# Designing a minibinder against an Aquimarina outer membrane β-barrel

The target is an outer membrane protein β-barrel family protein from Aquimarina.

Target sequence: MHAQQERPTDSLGPRVTTSGAKYTDDSSHDFNANFEVNYRVNSNLFFQIRGYRDKNASQDLFGGSFFAKKYVTKRFYMYSGLSAEFMGGVFPDESISVKLSQFNMANGMGYDLNKNFTIEVENLINVKQNFGGFSNQNDFSVRGKFKF

Starting minibinder: MSLRAAFSPTQILSRADARRLIRELIEEMLEIARGQGSSEEELRRAYREAERFLNAYLPPDGDPDEPIRVREHIYLERPAN

Co-folded model of the target and the binder:
């Protein structure tokens, strides 16, 4: 199945593309969702919004990001932007609240192995930490993105 | 596909180990790019940008024992159309 950005009638593909997935499990009350919206500025420059929510019995995380993404070659790109993550508390003796867990500058690189699979390496520079626990300014993420 | 696509293990590596891991991944991506027909000029440009990234956020002359969190994520996406 082709993504919208490979329509036969467009030399550069669509100006805006979206993707995402949602998963729920009624027995465990799990909810996982993510989405990505890309706006093509020109042939190698995109603005991108990402969002996610990951909920299970012990935590409820959600967040969003805004990036500028630029291809350096046909398949290799660099990106930078801001991201924020929030967490709801589900602890026995605490009031339920939503807390800003992380606010980061994010910088990354990605490689489109094919139309269905991209690998990203991302650095996160944590600007604020309000959620109890460990935090490190030099956090890294390695991400595989499957589209199907 | 896995029902746990949004979560992945987080591990704490030394700076030296994290730098090695990311460099190995960069080199693997560039070798795949060579096999997919990237020109030597494209590979050189990509390598330069990847090295600049690595040296900016994990400088080689920093404390080799500094703890670095590394998270692995797998996303499953469908076009929204």
């Amino acid at each position: 199945m082709h993504a919208q950005q490979e329509r036969p009638t467009d030399s550069l593909g669509p100006r805006v593309t979206t993707s995402g997935a949602k998963y729920t499990d009624d027995s465990s009350h799990d909810f996982n969702a993510n989405f990505e919206v890309n706006y093509r500025v020109n042939s190698n420059l995109f603005f991108q919004i990402r969002g996610y929510r990951d909920k299970n019995a012990s935590q409820d995380l959600f967040g969003g990001s805004f990036f500028a993404k630029k291809y350096v070659t046909k398949r290799f790109y660099m990106y930078s932007g801001l991201s924020a993550e929030f967490m709801g508390g589900v602890f026995p003796d605490e009031s339920i609240s939503v807390k800003l867990s992380q606010f980061n500058m994010a910088n990354g690189m990605g490689y489109d192995l094919n139309k269905n699979f991209t690998i990203e390496v991302e650095n996160l520079i944590n600007v604020k930490q309000n959620f109890g626990g460990f935090s490190n300014q030099n956090d890294f993420s390695v991400r595989g993105k499957f589209k199907f | 596909m896995s029902l746990r696509a949004a979560f992945s293990p987080t591990q704490i590596l030394s700076r030296a180990d994290a730098r090695r891991l990311i460099r190995e991944l960069i080199e693997e991506m560039l070798e795949i790019a060579r096999g997919q027909g990237s020109s030597e000029e494209e590979l050189r440009r990509a390598y330069r940008e990847a090295e600049r990234f690595l040296n900016a956020y994990l400088p080689p002359d920093g404390d080799p024992d500094e703890p670095i969190r590394v998270r692995e994520h797998i996303y499953l996406e469908r076009p929204a159309n």

All structures and binding effects described here are computed predictions, not measurements.

## The paired strand and its neighbors

Step 1 makes the binder mutations L58H/R69M. Loop residue Leu58 rests on target Phe140, and Arg69, in strand 2, salt-bridges target Asp139. The pair is predicted to destabilize the complex severely, so the starting design remains the incumbent, the best so far. No reliable pose emerges; losing either the hydrophobic side chain or the charge could be responsible.

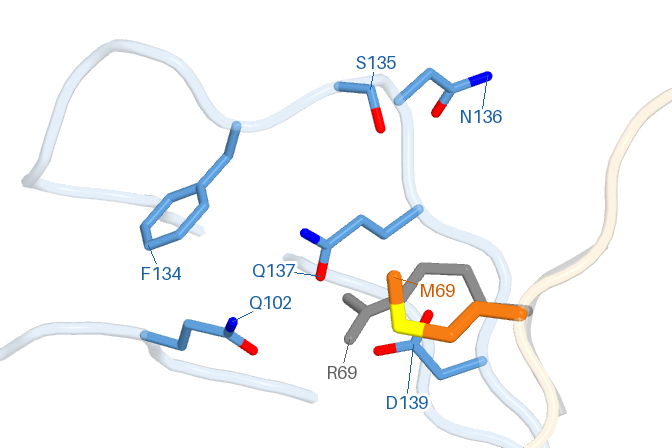
R69M near target Phe134 and Asp139, with the old side chain gray, the new orange and target residues blue. The close-ups each come from a single predicted structure, whose polar contacts are dashed; only those that persist from model to model count as bonds in the text.

Step 2, R71K/H73E, alters strand 2, where Arg71 salt-bridges target Asp139 and His73 lies against target Arg143. The variant outperforms in silico and becomes the incumbent. Lys71 loses the salt bridge but keeps its backbone hydrogen bonds, while Glu73 forms a salt bridge to Arg143. That complementary charge is a plausible source of the gain, though neither mutation is tested alone.

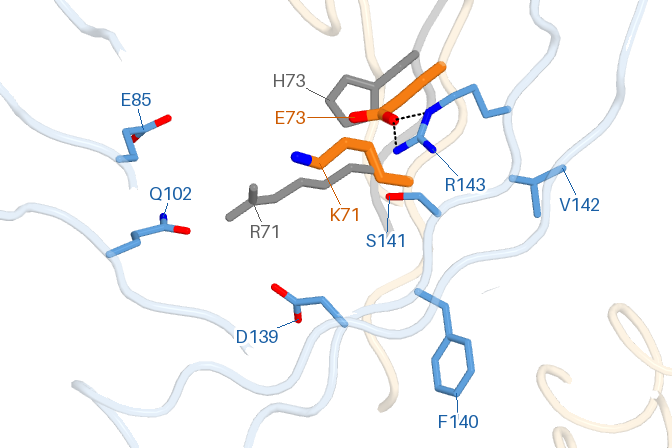
R71K/H73E beside target Asp139, Ser141 and Arg143.

Step 3 is K71R/E77L/P79E. Lys71 pairs with the target backbone; in the following loop, Glu77 hydrogen-bonds to target Ser19 near the like-charged Glu36, and Pro79 grazes target Phe148. Predicted binding is essentially unchanged, and the incumbent stays. Arg71 regains no salt bridge, Leu77 contacts target Phe35 and its neighbors, and Glu79 adds a backbone bond to Phe148. Gains and losses may cancel.

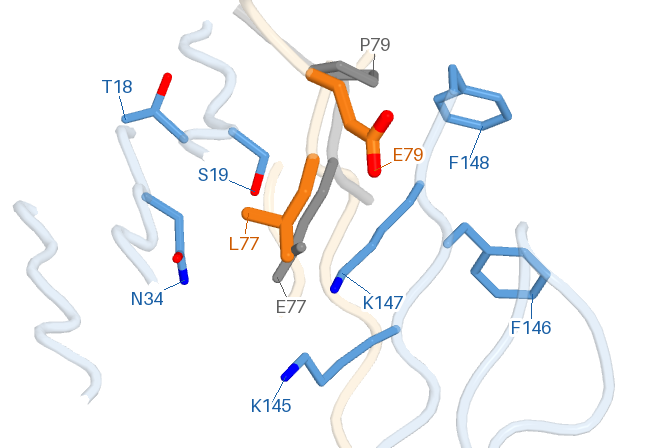
E77L/P79E near target Ser19, Lys147 and Phe148.

In step 4, Y57H/L58F/E77D replaces Tyr57 of helix 2, hydrogen-bonded to target Asn107, along with Leu58 on target Phe140 and Glu77 at target Ser19. The result is inferior by the score and is dropped. His57 bonds to target Asn123 instead, Phe58 still meets Phe140, and the shorter Asp77 loses the Ser19 hydrogen bond. The rearranged polar contacts may fit less well.

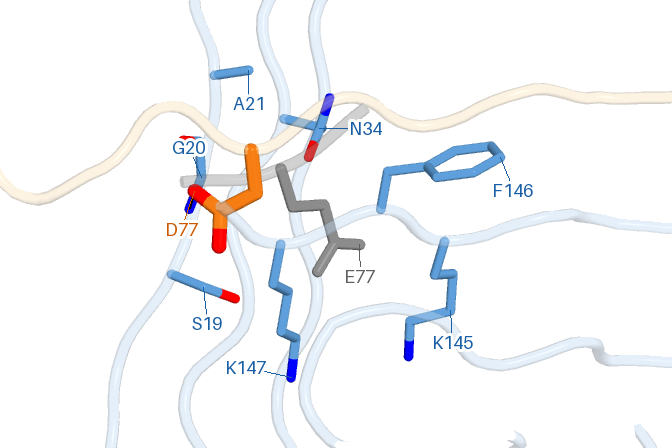
E77D beside target Ser19 and Lys147.

Step 5 combines A33I/E73R/Y75F. Ala33 of helix 1 touches target Tyr111, while Glu73 and Tyr75 engage target Arg143 by salt bridge and hydrogen bond, respectively. The set is predicted to diminish binding sharply and is discarded. There is no dependable pose to inspect, but placing arginine opposite arginine suggests repulsion.

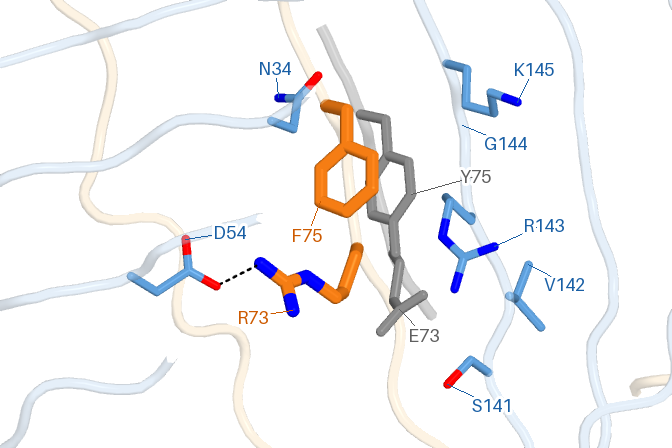
E73R/Y75F near target Arg143 and Lys145.

Step 6, E72Y/Y75L, changes Glu72, which only brushes target Val142, and Tyr75, which bonds to target Arg143 and lies against Lys145. Superior by the score, this variant is the new incumbent. Tyr72 packs against Val142, and Leu75 retains the packing and backbone pairing of its predecessor. The hydroxyl at 75 appears dispensable here, and added nonpolar contact may help.

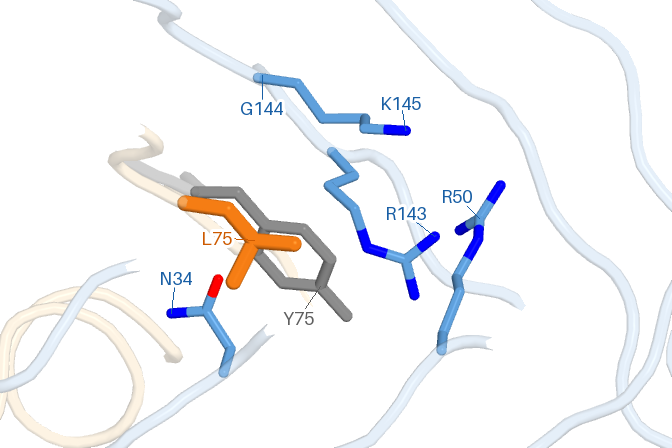
Y75L alongside target Arg143, Gly144 and Lys145.

Step 7 tries Y57L/E73H. Tyr57 contacts target Asn107, Asn123, Ile125 and Phe140, and Glu73 pairs with target Arg143. The variant underperforms badly in silico and is set aside. Leu57 no longer reaches Asn107 or Ile125, and His73 trades the salt bridge for a hydrogen bond to target Ser141. Together with steps 2 and 5, this suggests that a negative charge at 73 matters, although the smaller residue at 57 may contribute.

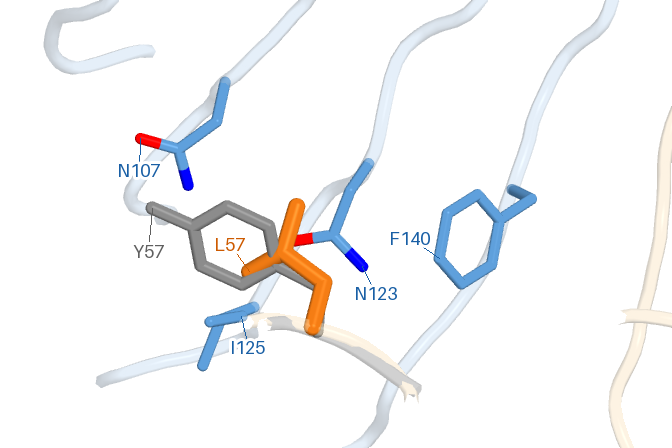
Y57L among target Asn107, Asn123, Ile125 and Phe140.

## The loops and adjoining contacts

Step 8 applies S8K/L58A/E77L to the loops. Ser8 has no consistent partner, Leu58 touches target Phe140, and Glu77 bonds to target Ser19 close to Glu36. The combination is predicted to boost binding and is carried forward. Lys8 stays free, Ala58 still reaches Phe140, and Leu77 packs against target Ser19, Phe35, Glu36 and Lys145.

The binder also shifts: in helix 1, Ile22 moves from target Val121 to Val142, Ile26 from target Met109 to Val121, and Met29 from target Tyr111 to Phe117. Relief of repulsion at Glu36 may help, but E77L brought no net gain in step 3, so its companions or the new seating probably matter too.

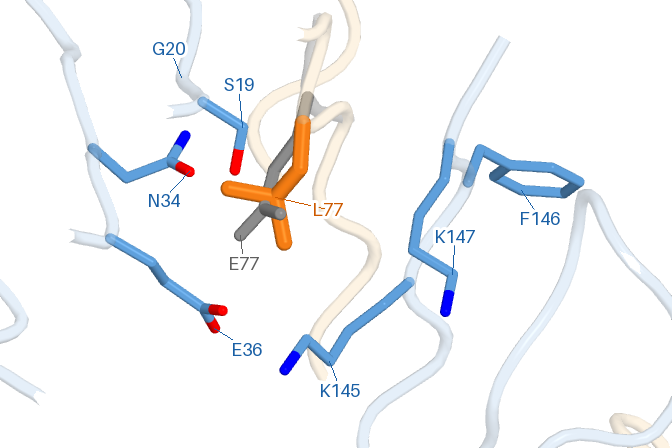
E77L near target Ser19, Glu36 and Lys145.

Step 9 is I22S/K71M. Ile22 sits on target Phe140 and Val142, and Lys71 pairs with their backbone while touching target Ser141. The mutations are predicted to destabilize the complex greatly and are not kept. No trustworthy pose results, perhaps because small, polar serine cannot cover that hydrophobic patch, though K71M may share the blame.

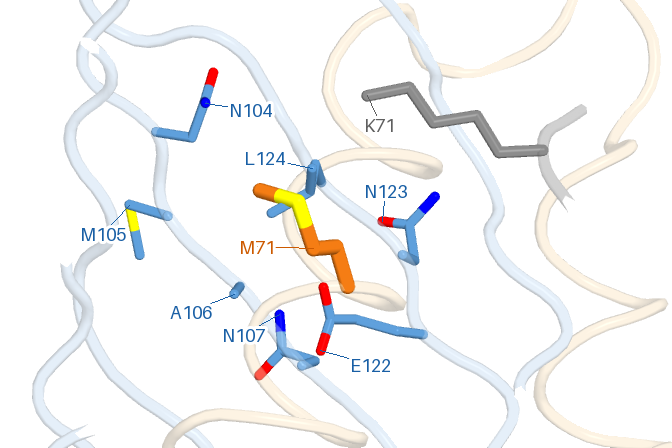
K71M laid onto the earlier design's pose, with target Asn107, Glu122 and Asn123.

Step 10, R4I/A33G, replaces loop residue Arg4, salt-bridged to target Asp54, and Ala33, which touches target Leu113 and Phe117. The score is about level, leaving the incumbent in place. Ile4 makes no lasting contact and Gly33 only skims the surface, but binder Ser38 and Leu43 now pack against Leu113, possibly compensating.

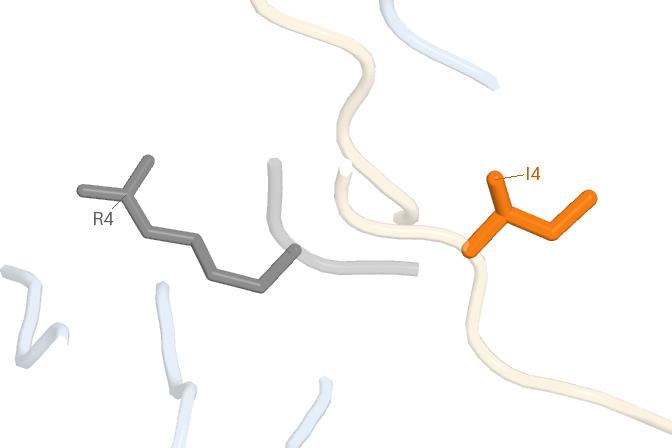
R4I with the old binder laid onto the new pose and no target residue near enough to draw.

In step 11, R4Y/L77H changes Arg4, at target Asn34, Tyr52 and Asp54, and Leu77, against target Phe35 and Glu36. This pair underperforms in silico and is rejected. Tyr4 moves to target Tyr23 and Asn32, and His77 hydrogen-bonds to target Ser19 and Asn34. Helix 1 slides back toward its earlier partners, which may outweigh the new bonds.

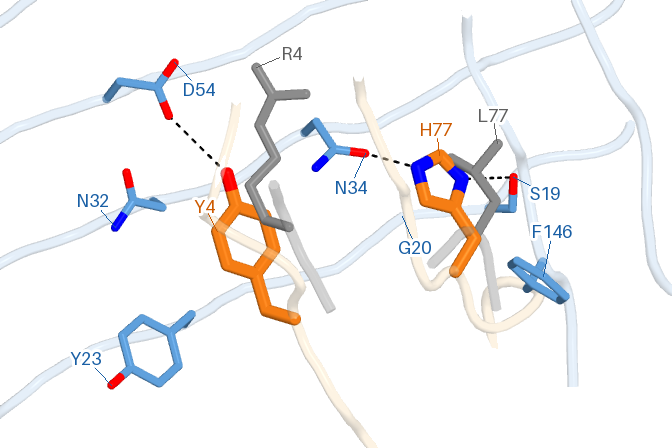
R4Y/L77H with target Ser19, Tyr23, Asn34 and Asp54.

## The helical face

Step 12 introduces S2Q/Q36T/Y57S. Ser2 grazes target Tyr23, Gln36 of helix 1 bonds to target Asn114, and Tyr57 lies on target Asn107, Asn123 and Phe140. Predicted binding hardly moves, so the incumbent holds. Gln2 has no steady partner, Thr36 preserves the hydrogen bond, and Ser57 retains Asn123 and Phe140. In this pose, the ring at 57 seems unnecessary.

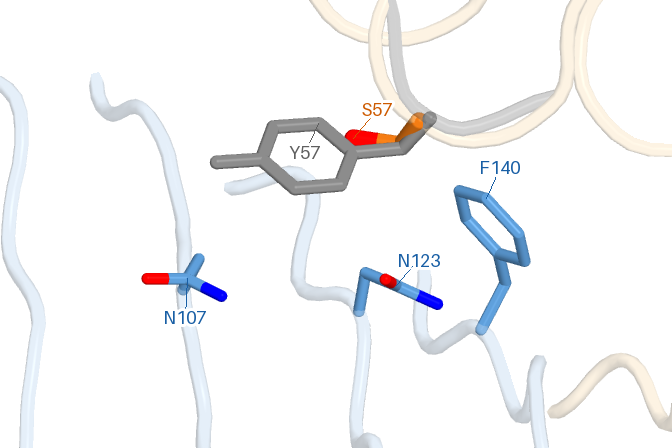
Y57S beside target Asn107, Asn123 and Phe140.

Step 13 places L30P/I32F in helix 1, where Leu30 meets target Leu113 and Ile32 meets target Phe117 and Phe146. The variant is inferior by the score and goes no further. Pro30 touches target Tyr111, Phe32 loses steady contact, and the helix returns toward its earlier seating. Proline lacks a backbone NH and may distort the helix, while phenylalanine may fit poorly in isoleucine's place.

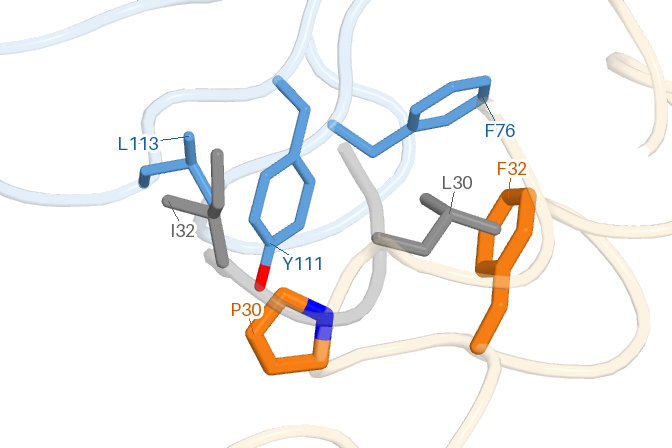
L30P/I32F with target Phe76, Tyr111 and Leu113, the old binder laid onto the new pose.

Step 14 is M29I/R69K. Met29 covers target Phe117, Ile119 and Val142 through Gly144, and Arg69 salt-bridges target Asp139. The two designs perform alike in silico, and the incumbent is retained. Ile29 covers the same patch and Lys69 keeps the salt bridge, suggesting that chemical class matters more here than exact identity.

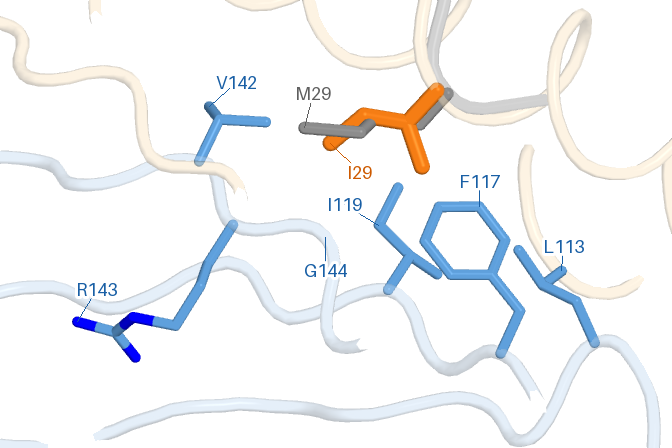
M29I against target Phe117, Ile119 and Val142.

Step 15, A50N/I74W, changes Ala50 of helix 2, on target Met109, and Ile74 of strand 2, on target Phe146. Predicted stability is much the same, and neither mutation is adopted. Trp74 extends to target Phe117 and Gly144, while Asn50 scarcely reaches Met109. Extra aromatic packing may offset a poorer polar fit.

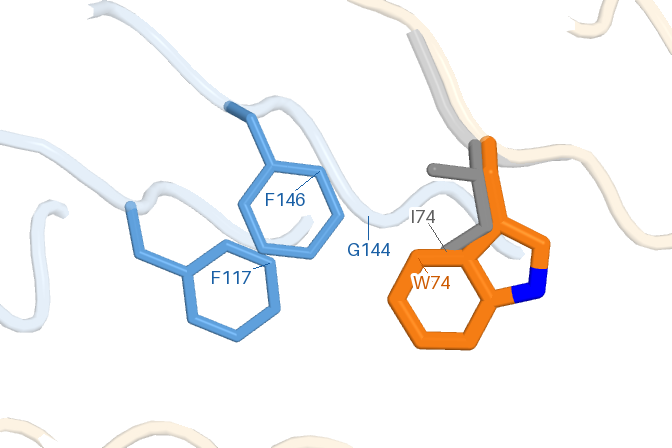
I74W beside target Phe117, Gly144 and Phe146.

Step 16 makes E42D/A46N in helix 2. Glu42 salt-bridges target Arg75 and hydrogen-bonds to target Tyr111, on which Ala46 rests. The pair is predicted to diminish binding markedly, and the incumbent stands. Both new residues meet target Thr73 instead, the pose shifts, and binder Arg4 loses its salt bridge. Aspartate may be too short for the old partners, or asparagine too bulky beside Tyr111.

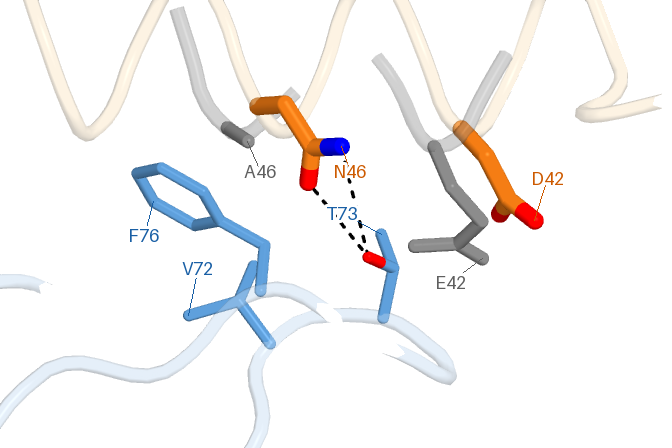
E42D/A46N with target Val72, Thr73 and Phe76, the old binder laid onto the new pose.

Step 17 combines M29Y/F53S/L76W. Met29 occupies the patch around target Phe117, Phe53 of helix 2 spans target Asn107 to Met109 and Val121 to Asn123, and Leu76 of strand 2 touches target Ala21 and Phe146. Far inferior by the score, the variant is discarded. It has no credible pose; removing a broad aromatic contact or crowding the other sites could explain why.

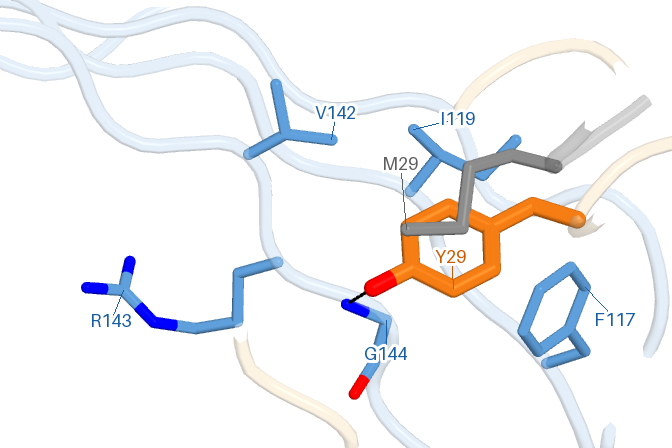
M29Y near target Phe117, Ile119 and Val142.

## The whole interface

The best design comes from step 8. It carries S8K/L58A/R71K/E72Y/H73E/Y75L/E77L, has a confidently predicted interface and far outperforms the start in silico.

Final sequence: MSLRAAFKPTQILSRADARRLIRELIEEMLEIARGQGSSEEELRRAYREAERFLNAYAPPDGDPDEPIRVKYEILLLRPAN

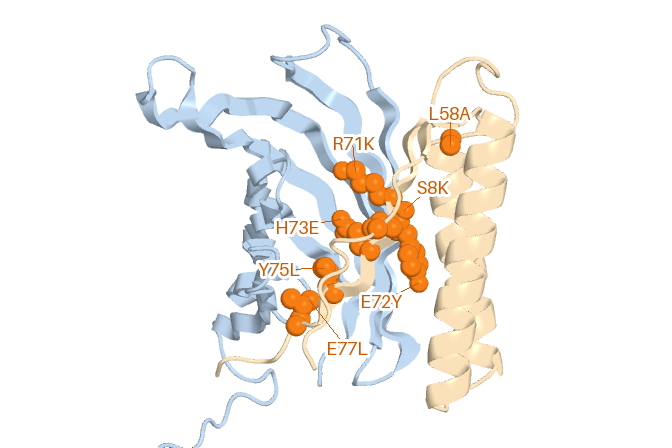
The final complex, with the target pale blue, the binder pale orange and side chains that differ from the start as orange spheres.

The predictions favor a binder strand whose positions 69, 71, 73, 75 and 77 pair with the target backbone from Asn138 to Phe146. Its preferred side chains are a positive charge at 69 for target Asp139, glutamate at 73 for target Arg143, and, in the best combination, tyrosine at 72 with leucines at 75 and 77.

On the helices, they favor aliphatic side chains at 22, 29 and 32 over target Phe117, Phe140, Val142 and Phe146, phenylalanine at 53, and glutamate at 42 with a small residue at 46 beside target Tyr111. Positions 4, 36, 57 and 74 appear more forgiving in some combinations.

The changes to avoid are small polar residues at 22 or 53, proline in helix 1, loss of the charges at 69 or 73, and shortening 42 while enlarging 46. Because every step changes several residues together, each of these single-position preferences remains an inference.